# Nanobody variants against an AcrR family transcriptional regulator

A helical protein surface poses a chemical problem: its backbone groups are largely paired already, so a binder must cover nonpolar side chains without stranding the polar and charged ones beside them. The target here was such a surface on an AcrR family transcriptional regulator from the Rhizobium/Agrobacterium group. All structures and changes in binding were computed, not measured.

Target sequence: MRVKTEKKKNEIISIAGELFLSQGYGSVSMATIAAAVGGSKGTLYGYFSSKEEVFAAFVVSAGQQRWEEFIALEEVPASVEARLMALARRYLRFLLSNEIMSVNRLVIAEAGRFPELGKIFYDNGPKSVIGVIASTLQQSAETGELTIDDPVSEAWRFKSLCEARLVEQCLWGIRSNVTDAEIMENVRPACAIFLKSHRP

Starting nanobody: EVQLVESGGGLVKPGGSLRLSCAASGFTISSAENFWFRQAPGKEREFVSAIEIDGSTRYADSVKGRFTISRDNAKNSLYLQMNSLRAEDTAVYYCVTLLFRGDFLAAYWGQGTLVTVSS

Modelled complex:
Amino acid sequence: MRVKTEKKKNEIISIAGELFLSQGYGSVSMATIAAAVGGSKGTLYGYFSSKEEVFAAFVVSAGQQRWEEFIALEEVPASVEARLMALARRYLRFLLSNEIMSVNRLVIAEAGRFPELGKIFYDNGPKSVIGVIASTLQQSAETGELTIDDPVSEAWRFKSLCEARLVEQCLWGIRSNVTDAEIMENVRPACAIFLKSHRP
Amino acid sequence: EVQLVESGGGLVKPGGSLRLSCAASGFTISSAENFWFRQAPGKEREFVSAIEIDGSTRYADSVKGRFTISRDNAKNSLYLQMNSLRAEDTAVYYCVTLLFRGDFLAAYWGQGTLVTVSS
């Protein structure tokens, strides 16, 4: 029974996620999800209290494998430059994955009309990613290799520098199939700027 | 303050079993997301298994059905039961915990415990 319940919950999340991505957040209701799963609204409410709860679960599910890959940070080289390059590479590999890009496009397209969507998205994805970046930067500051006043604020700046041009072009769909070499070429200037601005 | 200490690694023949333990101190293990990662010689660290705060578990495809993650909240410990071990499971296994400290999310890594699967 419990094993069947978990399988059904994951099925609902997967189907709802496809609906959110194909039809947009606003066009999908609990009734729409129930119909697509092949069950009643009452059965769906046994698993999720609201569309918002389903969306939160979808955000977590969609990014789970990429999140696991992101937090598997290797032992970093001794130099702060190499450590920042490794962080930037892993961040962009995470961000540019099909799963993460699809959710980002959805949220960007819909958040203006559905104010709760951005908060749900942020709390279930980006908040944790920023937290990891901030912790990594703070560790380098603690060793004296960087001077950082506000690690969270600088994590936002760091990620934005890494994203410059490449990520926006991917979001607009004018670029795809980004290679590791292209990622490294994009982030090297970002890391250089960041280091120059935060030298002890 | 925060410490993770792995134990239970060793030499085992293919098809054998091992149980890894990770004793946590300085925080409550059930208040955080906990992981097992591994690193084979010459390879990158890779995800093995995770247990969420709500108790939900996840596994890498390469270990599904053979490995089981669990925790004992009373003993503040994380476990990995490894069955049907193969040569490719040879690696240093790390216990990892993600903790929020304010707006920071820090990954705490144990020292690792070596598992060798060999005839």

Residues were numbered sequentially along each chain, without an antibody numbering scheme. Each step mutated the parent sequence, meaning the best-ranked nanobody at that point.

1. The CDR3 mutation p.Phe104Asn ranked worse than the starting nanobody. It replaced an aromatic ring with a small polar amide. Neither sequence could be placed reliably on the target, so no contact explained the result.

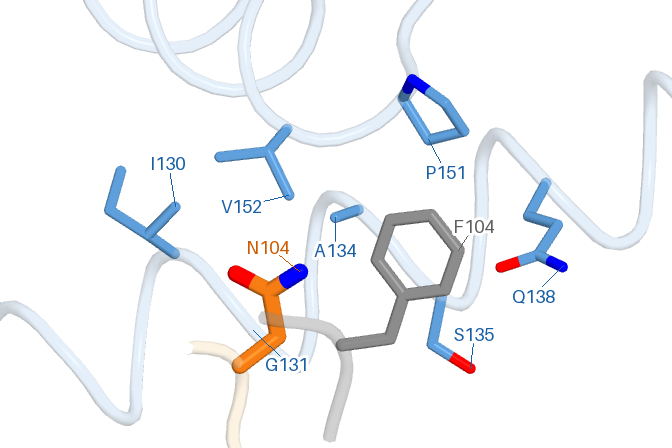
The p.Phe104Asn site, with the old side chain in gray, the new one in orange and target residues, including Ala134, Ser135 and Pro151, in blue. These views use one predicted model apiece and draw its polar contacts as dashes; a bond that most other predictions lack is treated as absent in the text.

2. Predicted binding was reduced by p.Leu105Thr, at the next CDR3 position. Threonine is shorter and more polar than leucine and may have offered less surface to bury, but the binding geometry remained uncertain.

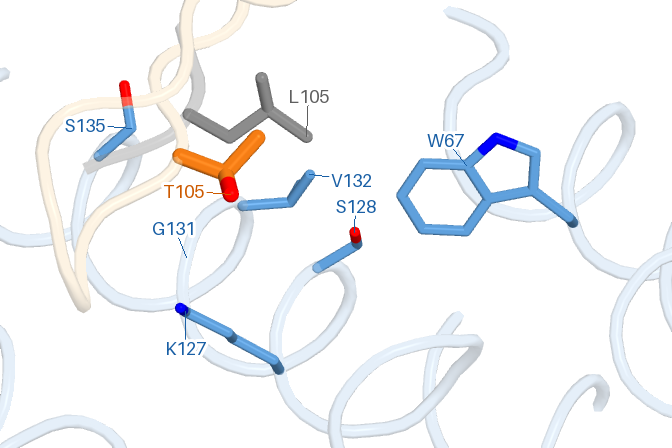
The p.Leu105Thr site with target Trp67, Ser128, Gly131 and Val132.

3. Together, p.Leu98Tyr and p.Phe104His were predicted to be damaging. Both introduced polar groups at hydrophobic CDR3 positions. No dependable complex emerged, and their effects could not be separated.

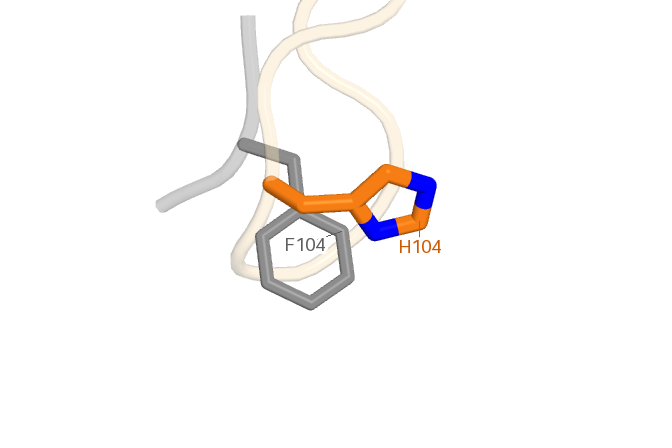
The p.Phe104His site, with the old binder overlaid on the new pose and no target residue near enough to draw.

4. The conservative mutation p.Leu98Ile ranked worse. It preserved size and hydrophobicity while moving the branch point toward the backbone, suggesting that shape mattered, although no reliable contacts were available to support this. The starting nanobody remained the parent sequence.

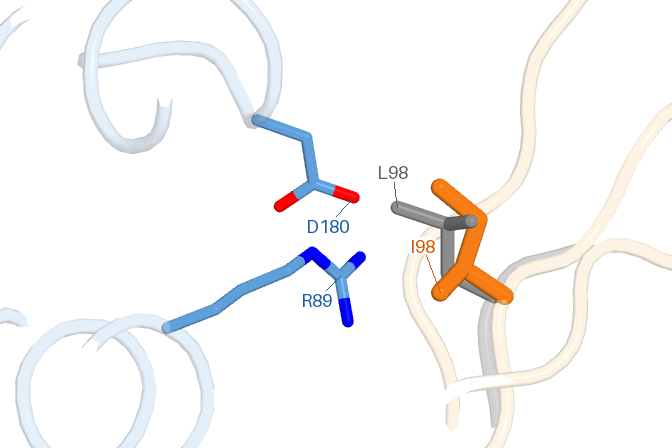
The p.Leu98Ile site with target Arg89 and Asp180, the old binder overlaid on the new pose.

5. With p.Phe100Trp in CDR3, predicted binding was greatly improved. The previously uncertain complex became well defined, with Trp100 lying against target Lys127, Ser128 and Gly131. The larger indole plausibly covered the lysine's aliphatic stem and the flat helix surface around the glycine better than a phenyl ring could. This variant became the parent sequence.

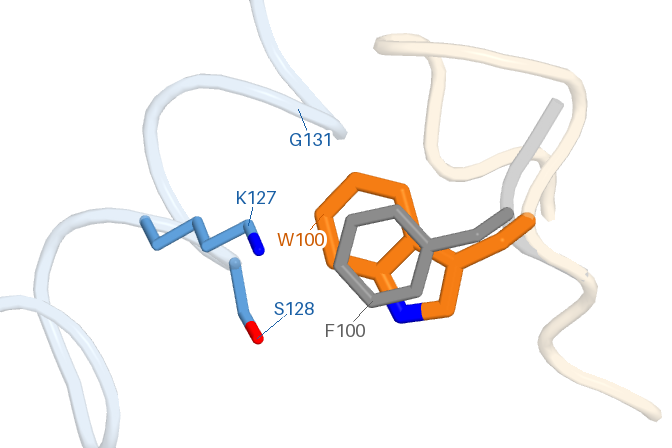
The p.Phe100Trp site with target Lys127, Ser128 and Gly131.

6. The pair p.Leu98Lys and p.Phe104Met ranked far worse. In the parent sequence, Leu98 rested on target Trp67 and Ile71, while Phe104 spanned target Ala134, Ser135, Gln138, Pro151 and Val152. The variant lacked a reliable placement. Bringing a charge against two hydrophobic residues was a likely cost, but loss of the ring could also have contributed.

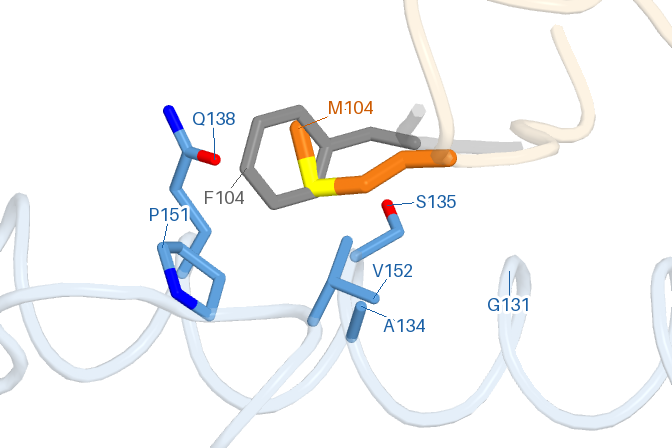
The p.Phe104Met site with target Ala134, Ser135, Gln138, Pro151 and Val152.

7. In CDR2, p.Ser56Thr left predicted binding essentially unchanged. Neither residue made a persistent contact with the target, so the added methyl group probably had little to act on. The mutation was not carried forward.

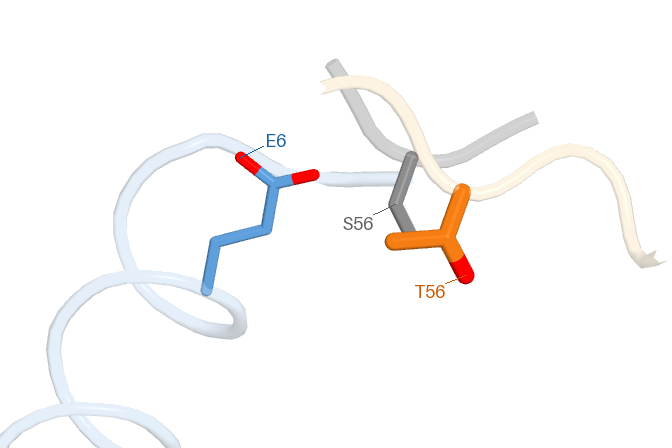
The p.Ser56Thr site with target Glu6.

8. Combining p.Asp103Gly and p.Ala106Phe in CDR3 was predicted to be severely damaging. Asp103 had only grazed target Gly131 and Val152, and Ala106 had only grazed target Ser135, yet the variant had no well-defined binding mode. Those light contacts did not explain the loss. Glycine may have loosened the loop, or this version of the loop may not have accommodated another ring.

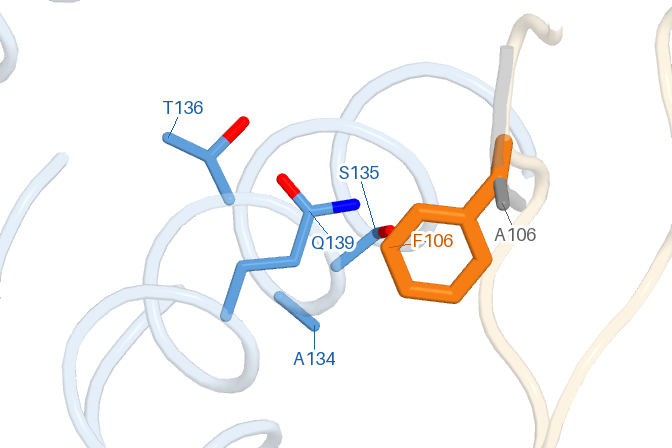
The p.Ala106Phe site with target Ala134, Ser135, Thr136 and Gln139, the variant overlaid on the earlier pose.

9. The CDR1 mutation p.Glu33Leu sharply reduced predicted binding. Glu33 had made marginal contact with target Trp67, and with leucine the complex became uncertain. A hydrophobic residue might seem suited to a neighbouring tryptophan, so the contacts did not account for the outcome. The glutamate may instead have supported the nanobody's own loop conformation.

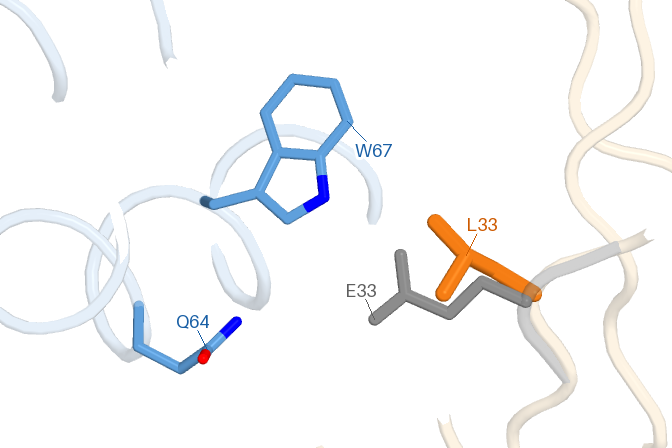
The p.Glu33Leu site with target Gln64 and Trp67, the variant overlaid on the earlier pose.

10. A variant carrying p.Phe104Ile and p.Leu105Ile ranked worse. Ile104 retained target Ala134, Ser135 and Pro151 but no longer packed against Gln138 or Val152. Ile105 kept leucine's contacts with target Ser128, Gly131 and Val132, including a hydrogen bond between its backbone and that of Gly131. It added a backbone hydrogen bond to target Ser135 but lost target Trp67. Binder Trp100 also lost its packing against target Gly131. Thinner packing probably outweighed the new bond, though neither mutation was tested alone.

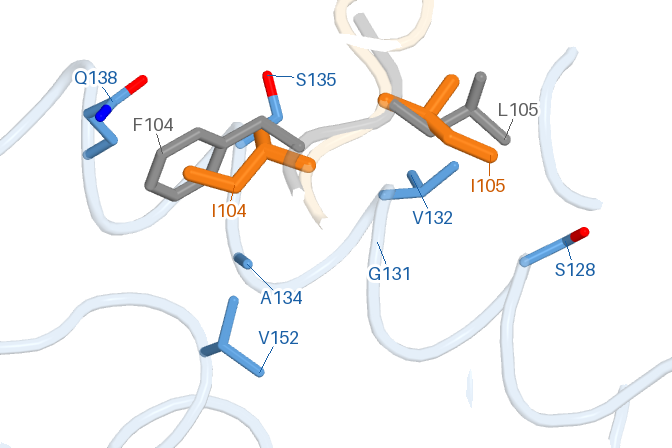
The p.Phe104Ile and p.Leu105Ile sites with target Gly131, Val132, Ala134 and Ser135.

11. Predicted binding was greatly reduced by p.Asp103Leu with p.Leu105Tyr. Asp103 had been peripheral, whereas Leu105 had sat among target Trp67, Ser128, Gly131 and Val132. The variant could not be positioned with confidence. Tyrosine may have been too large for that space, although replacing the aspartate could also have disturbed the loop.

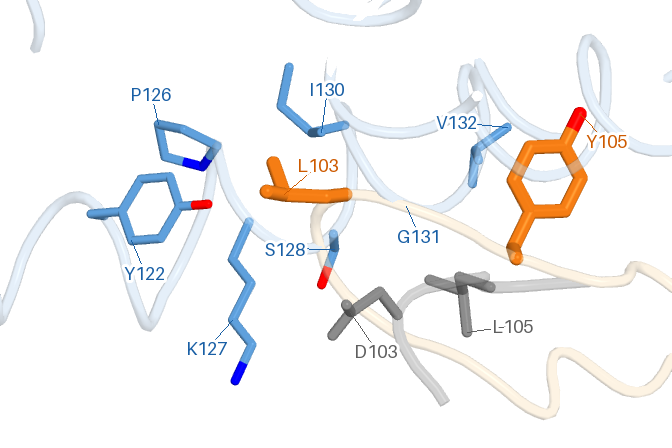
The p.Leu105Tyr and p.Asp103Leu sites with target Lys127, Ser128, Gly131 and Val132, the variant overlaid on the earlier pose.

12. On its own, p.Phe104Ser ranked far worse. The ring had bridged target Ala134, Ser135 and Gln138 on one side and Pro151 and Val152 on the other, and serine gave no dependable complex. As with asparagine in step 1, a small polar side chain appeared unable to replace that hydrophobic cover.

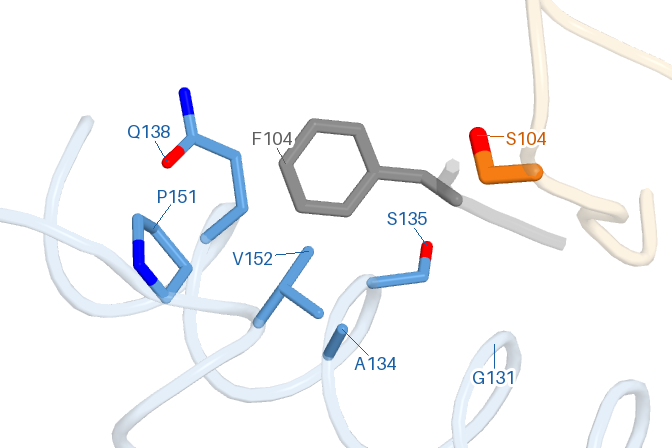
The p.Phe104Ser site with target Ala134, Ser135, Gln138, Pro151 and Val152, the variant overlaid on the earlier pose.

13. The mutations p.Glu33Trp and p.Ala106Leu were jointly predicted to be highly damaging. They enlarged residues that had lightly touched target Trp67 and Ser135, respectively, and the binding geometry became uncertain. Step 9 made loss of Glu33 a plausible cause, but a contribution from Leu106 could not be excluded.

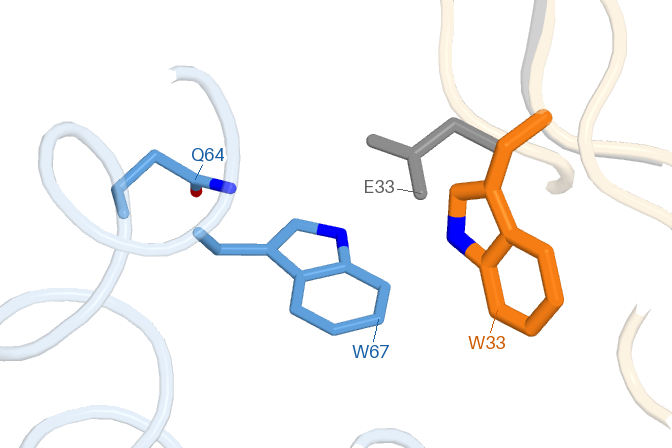
The p.Glu33Trp site with target Gln64 and Trp67, the variant overlaid on the earlier pose.

14. Pairing p.Phe104Ile with p.Ala106Phe improved predicted binding. Ile104 again kept target Ala134, Ser135 and Pro151 while giving up Gln138 and Val152. Phe106 lay against target Ser135, which alanine had scarcely reached, and the backbone of binder Leu105 gained a hydrogen bond to the same serine. Each mutation had appeared in an unfavorable pair, in steps 10 and 8, but here binder Leu105 and Asp103 were intact. Shifting bulk along the loop may have seated it better on the helix, though neither mutation could be credited alone. Both entered the parent sequence.

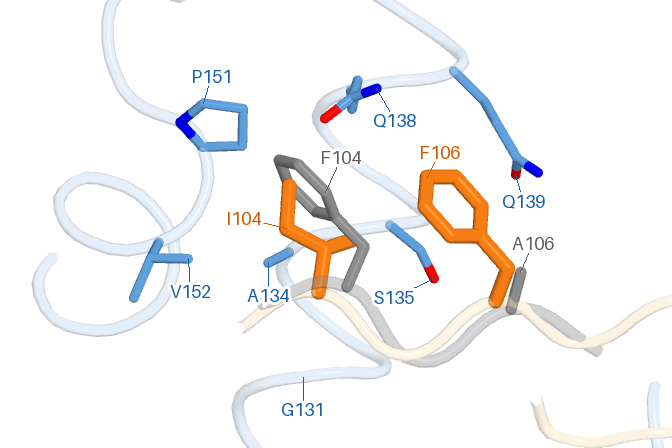
The p.Phe104Ile and p.Ala106Phe sites with target Ala134, Ser135, Gln139 and Pro151.

15. The CDR2 mutation p.Arg58Asn was predicted to be tolerated, ranking about level with the parent sequence. Arg58 had rested against target Gln64 and formed a salt bridge with target Glu68, whereas asparagine merely brushed Gln64. The bridge apparently added little, as is common when ion pairs compete with water. Arg58 was retained.

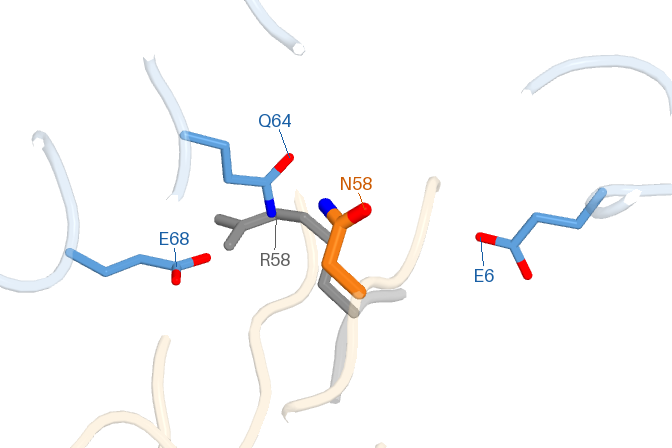
The p.Arg58Asn site with target Glu6, Gln64 and Glu68.

16. With p.Asp103Gly and p.Ile104Leu, the nanobody ranked worse. Leu104 contacted the same target residues as isoleucine. Gly103 kept faint contacts with target Gly131 and Val152 but lost one with Lys127, and binder Phe106 gained packing against target Gln139. These small shifts did not explain the decline. Added loop flexibility would fit both this result and step 8, but the glycine was never tested alone.

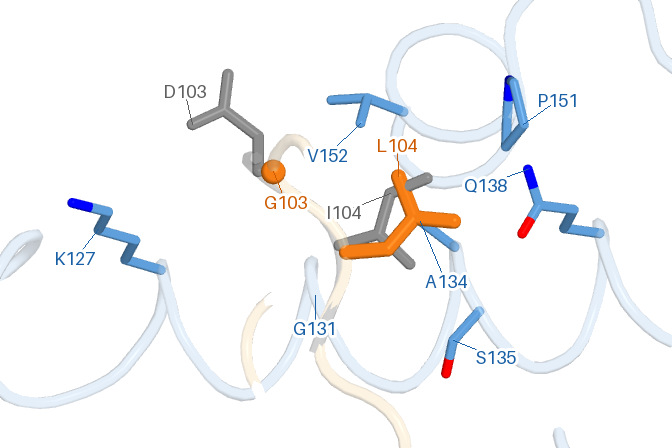
The p.Ile104Leu and p.Asp103Gly sites with target Lys127, Gly131, Ala134, Ser135 and Pro151.

17. Predicted binding was reduced by p.Leu105Gln. Glutamine preserved the backbone hydrogen bonds to target Gly131 and Ser135 and the packing against Gly131 and Val132, but lost target Trp67 and Ser128. Because those bonds survived, the cost probably lay in placing a polar amide where leucine had made nonpolar contact. Isoleucine had likewise lost target Trp67 in step 10.

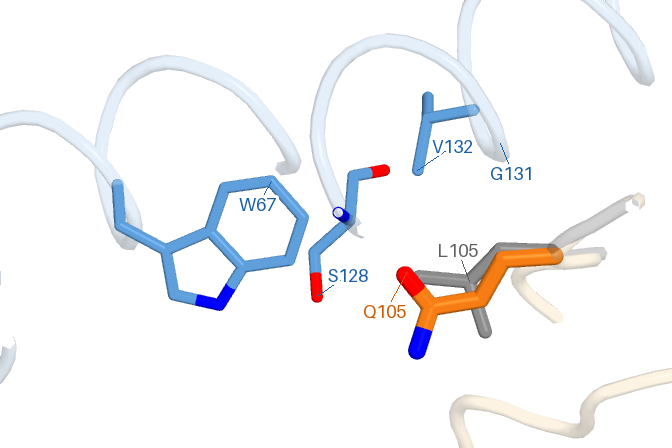
The p.Leu105Gln site with target Trp67, Ser128, Gly131 and Val132.

18. The CDR3 mutation p.Ala107Val was predicted to be advantageous. Alanine had made no lasting contact, whereas valine reached target Val132, plausibly extending the hydrophobic patch around binder Leu105. A close approach of like charges, between binder Glu44 and target Glu74, also disappeared and may have contributed. Binder Trp100 no longer packed against target Gly131. The mutation was kept.

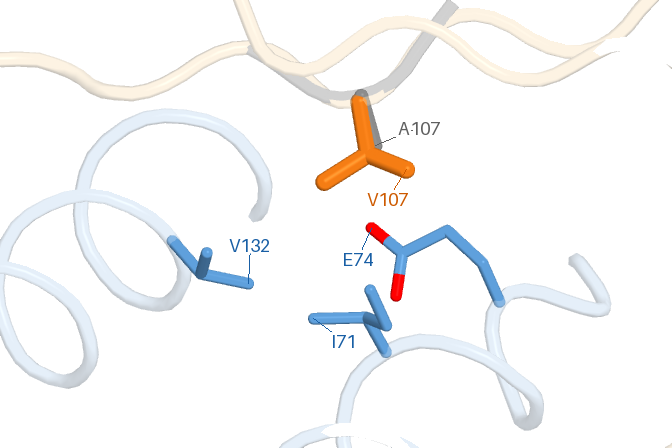
The p.Ala107Val site with target Ile71, Glu74 and Val132.

The best design overall carried p.Phe100Trp, p.Phe104Ile, p.Ala106Phe and p.Ala107Val. It ranked far better than the starting nanobody, and its interface was modelled with confidence.

Final nanobody: EVQLVESGGGLVKPGGSLRLSCAASGFTISSAENFWFRQAPGKEREFVSAIEIDGSTRYADSVKGRFTISRDNAKNSLYLQMNSLRAEDTAVYYCVTLLWRGDILFVYWGQGTLVTVSS

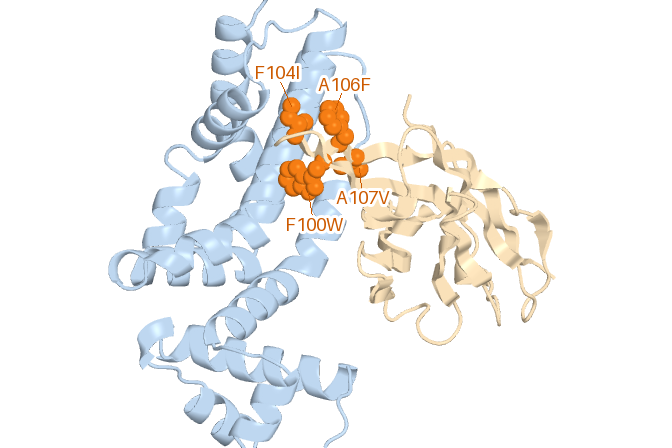
The whole final complex, with the target in pale blue, the binder in pale orange and side chains that differ from the start as orange spheres.

For this target, the predictions favored a hydrophobic CDR3 laid along the helix containing target Lys127 to Ser135. Binder position 100 was best served by a broad indole over target Lys127 and Ser128. Position 105 favored leucine, which reached target Trp67 and Val132 while its backbone bonded to Gly131 and Ser135. Position 104 called for hydrophobic bulk against target Ala134 and Pro151, with isoleucine ranking best when accompanied by binder Phe106. Valine suited position 107 beside target Val132, and leucine suited position 98 against target Trp67 and Ile71.

Outside CDR3, binder Phe35, Phe37, Phe47 and Trp109 together covered target Glu68, Ile71, Ala72 and Glu74, although none was varied. Binder positions 56 and 58 tolerated the substitutions tried. The predictions argued against small polar side chains at binder position 104, polar ones at 105, and replacing Leu98 or exchanging Glu33 for a hydrophobic residue. Less certainly, because the evidence came only from paired mutations, they also favored keeping Asp103 and avoiding a bulky ring at position 105.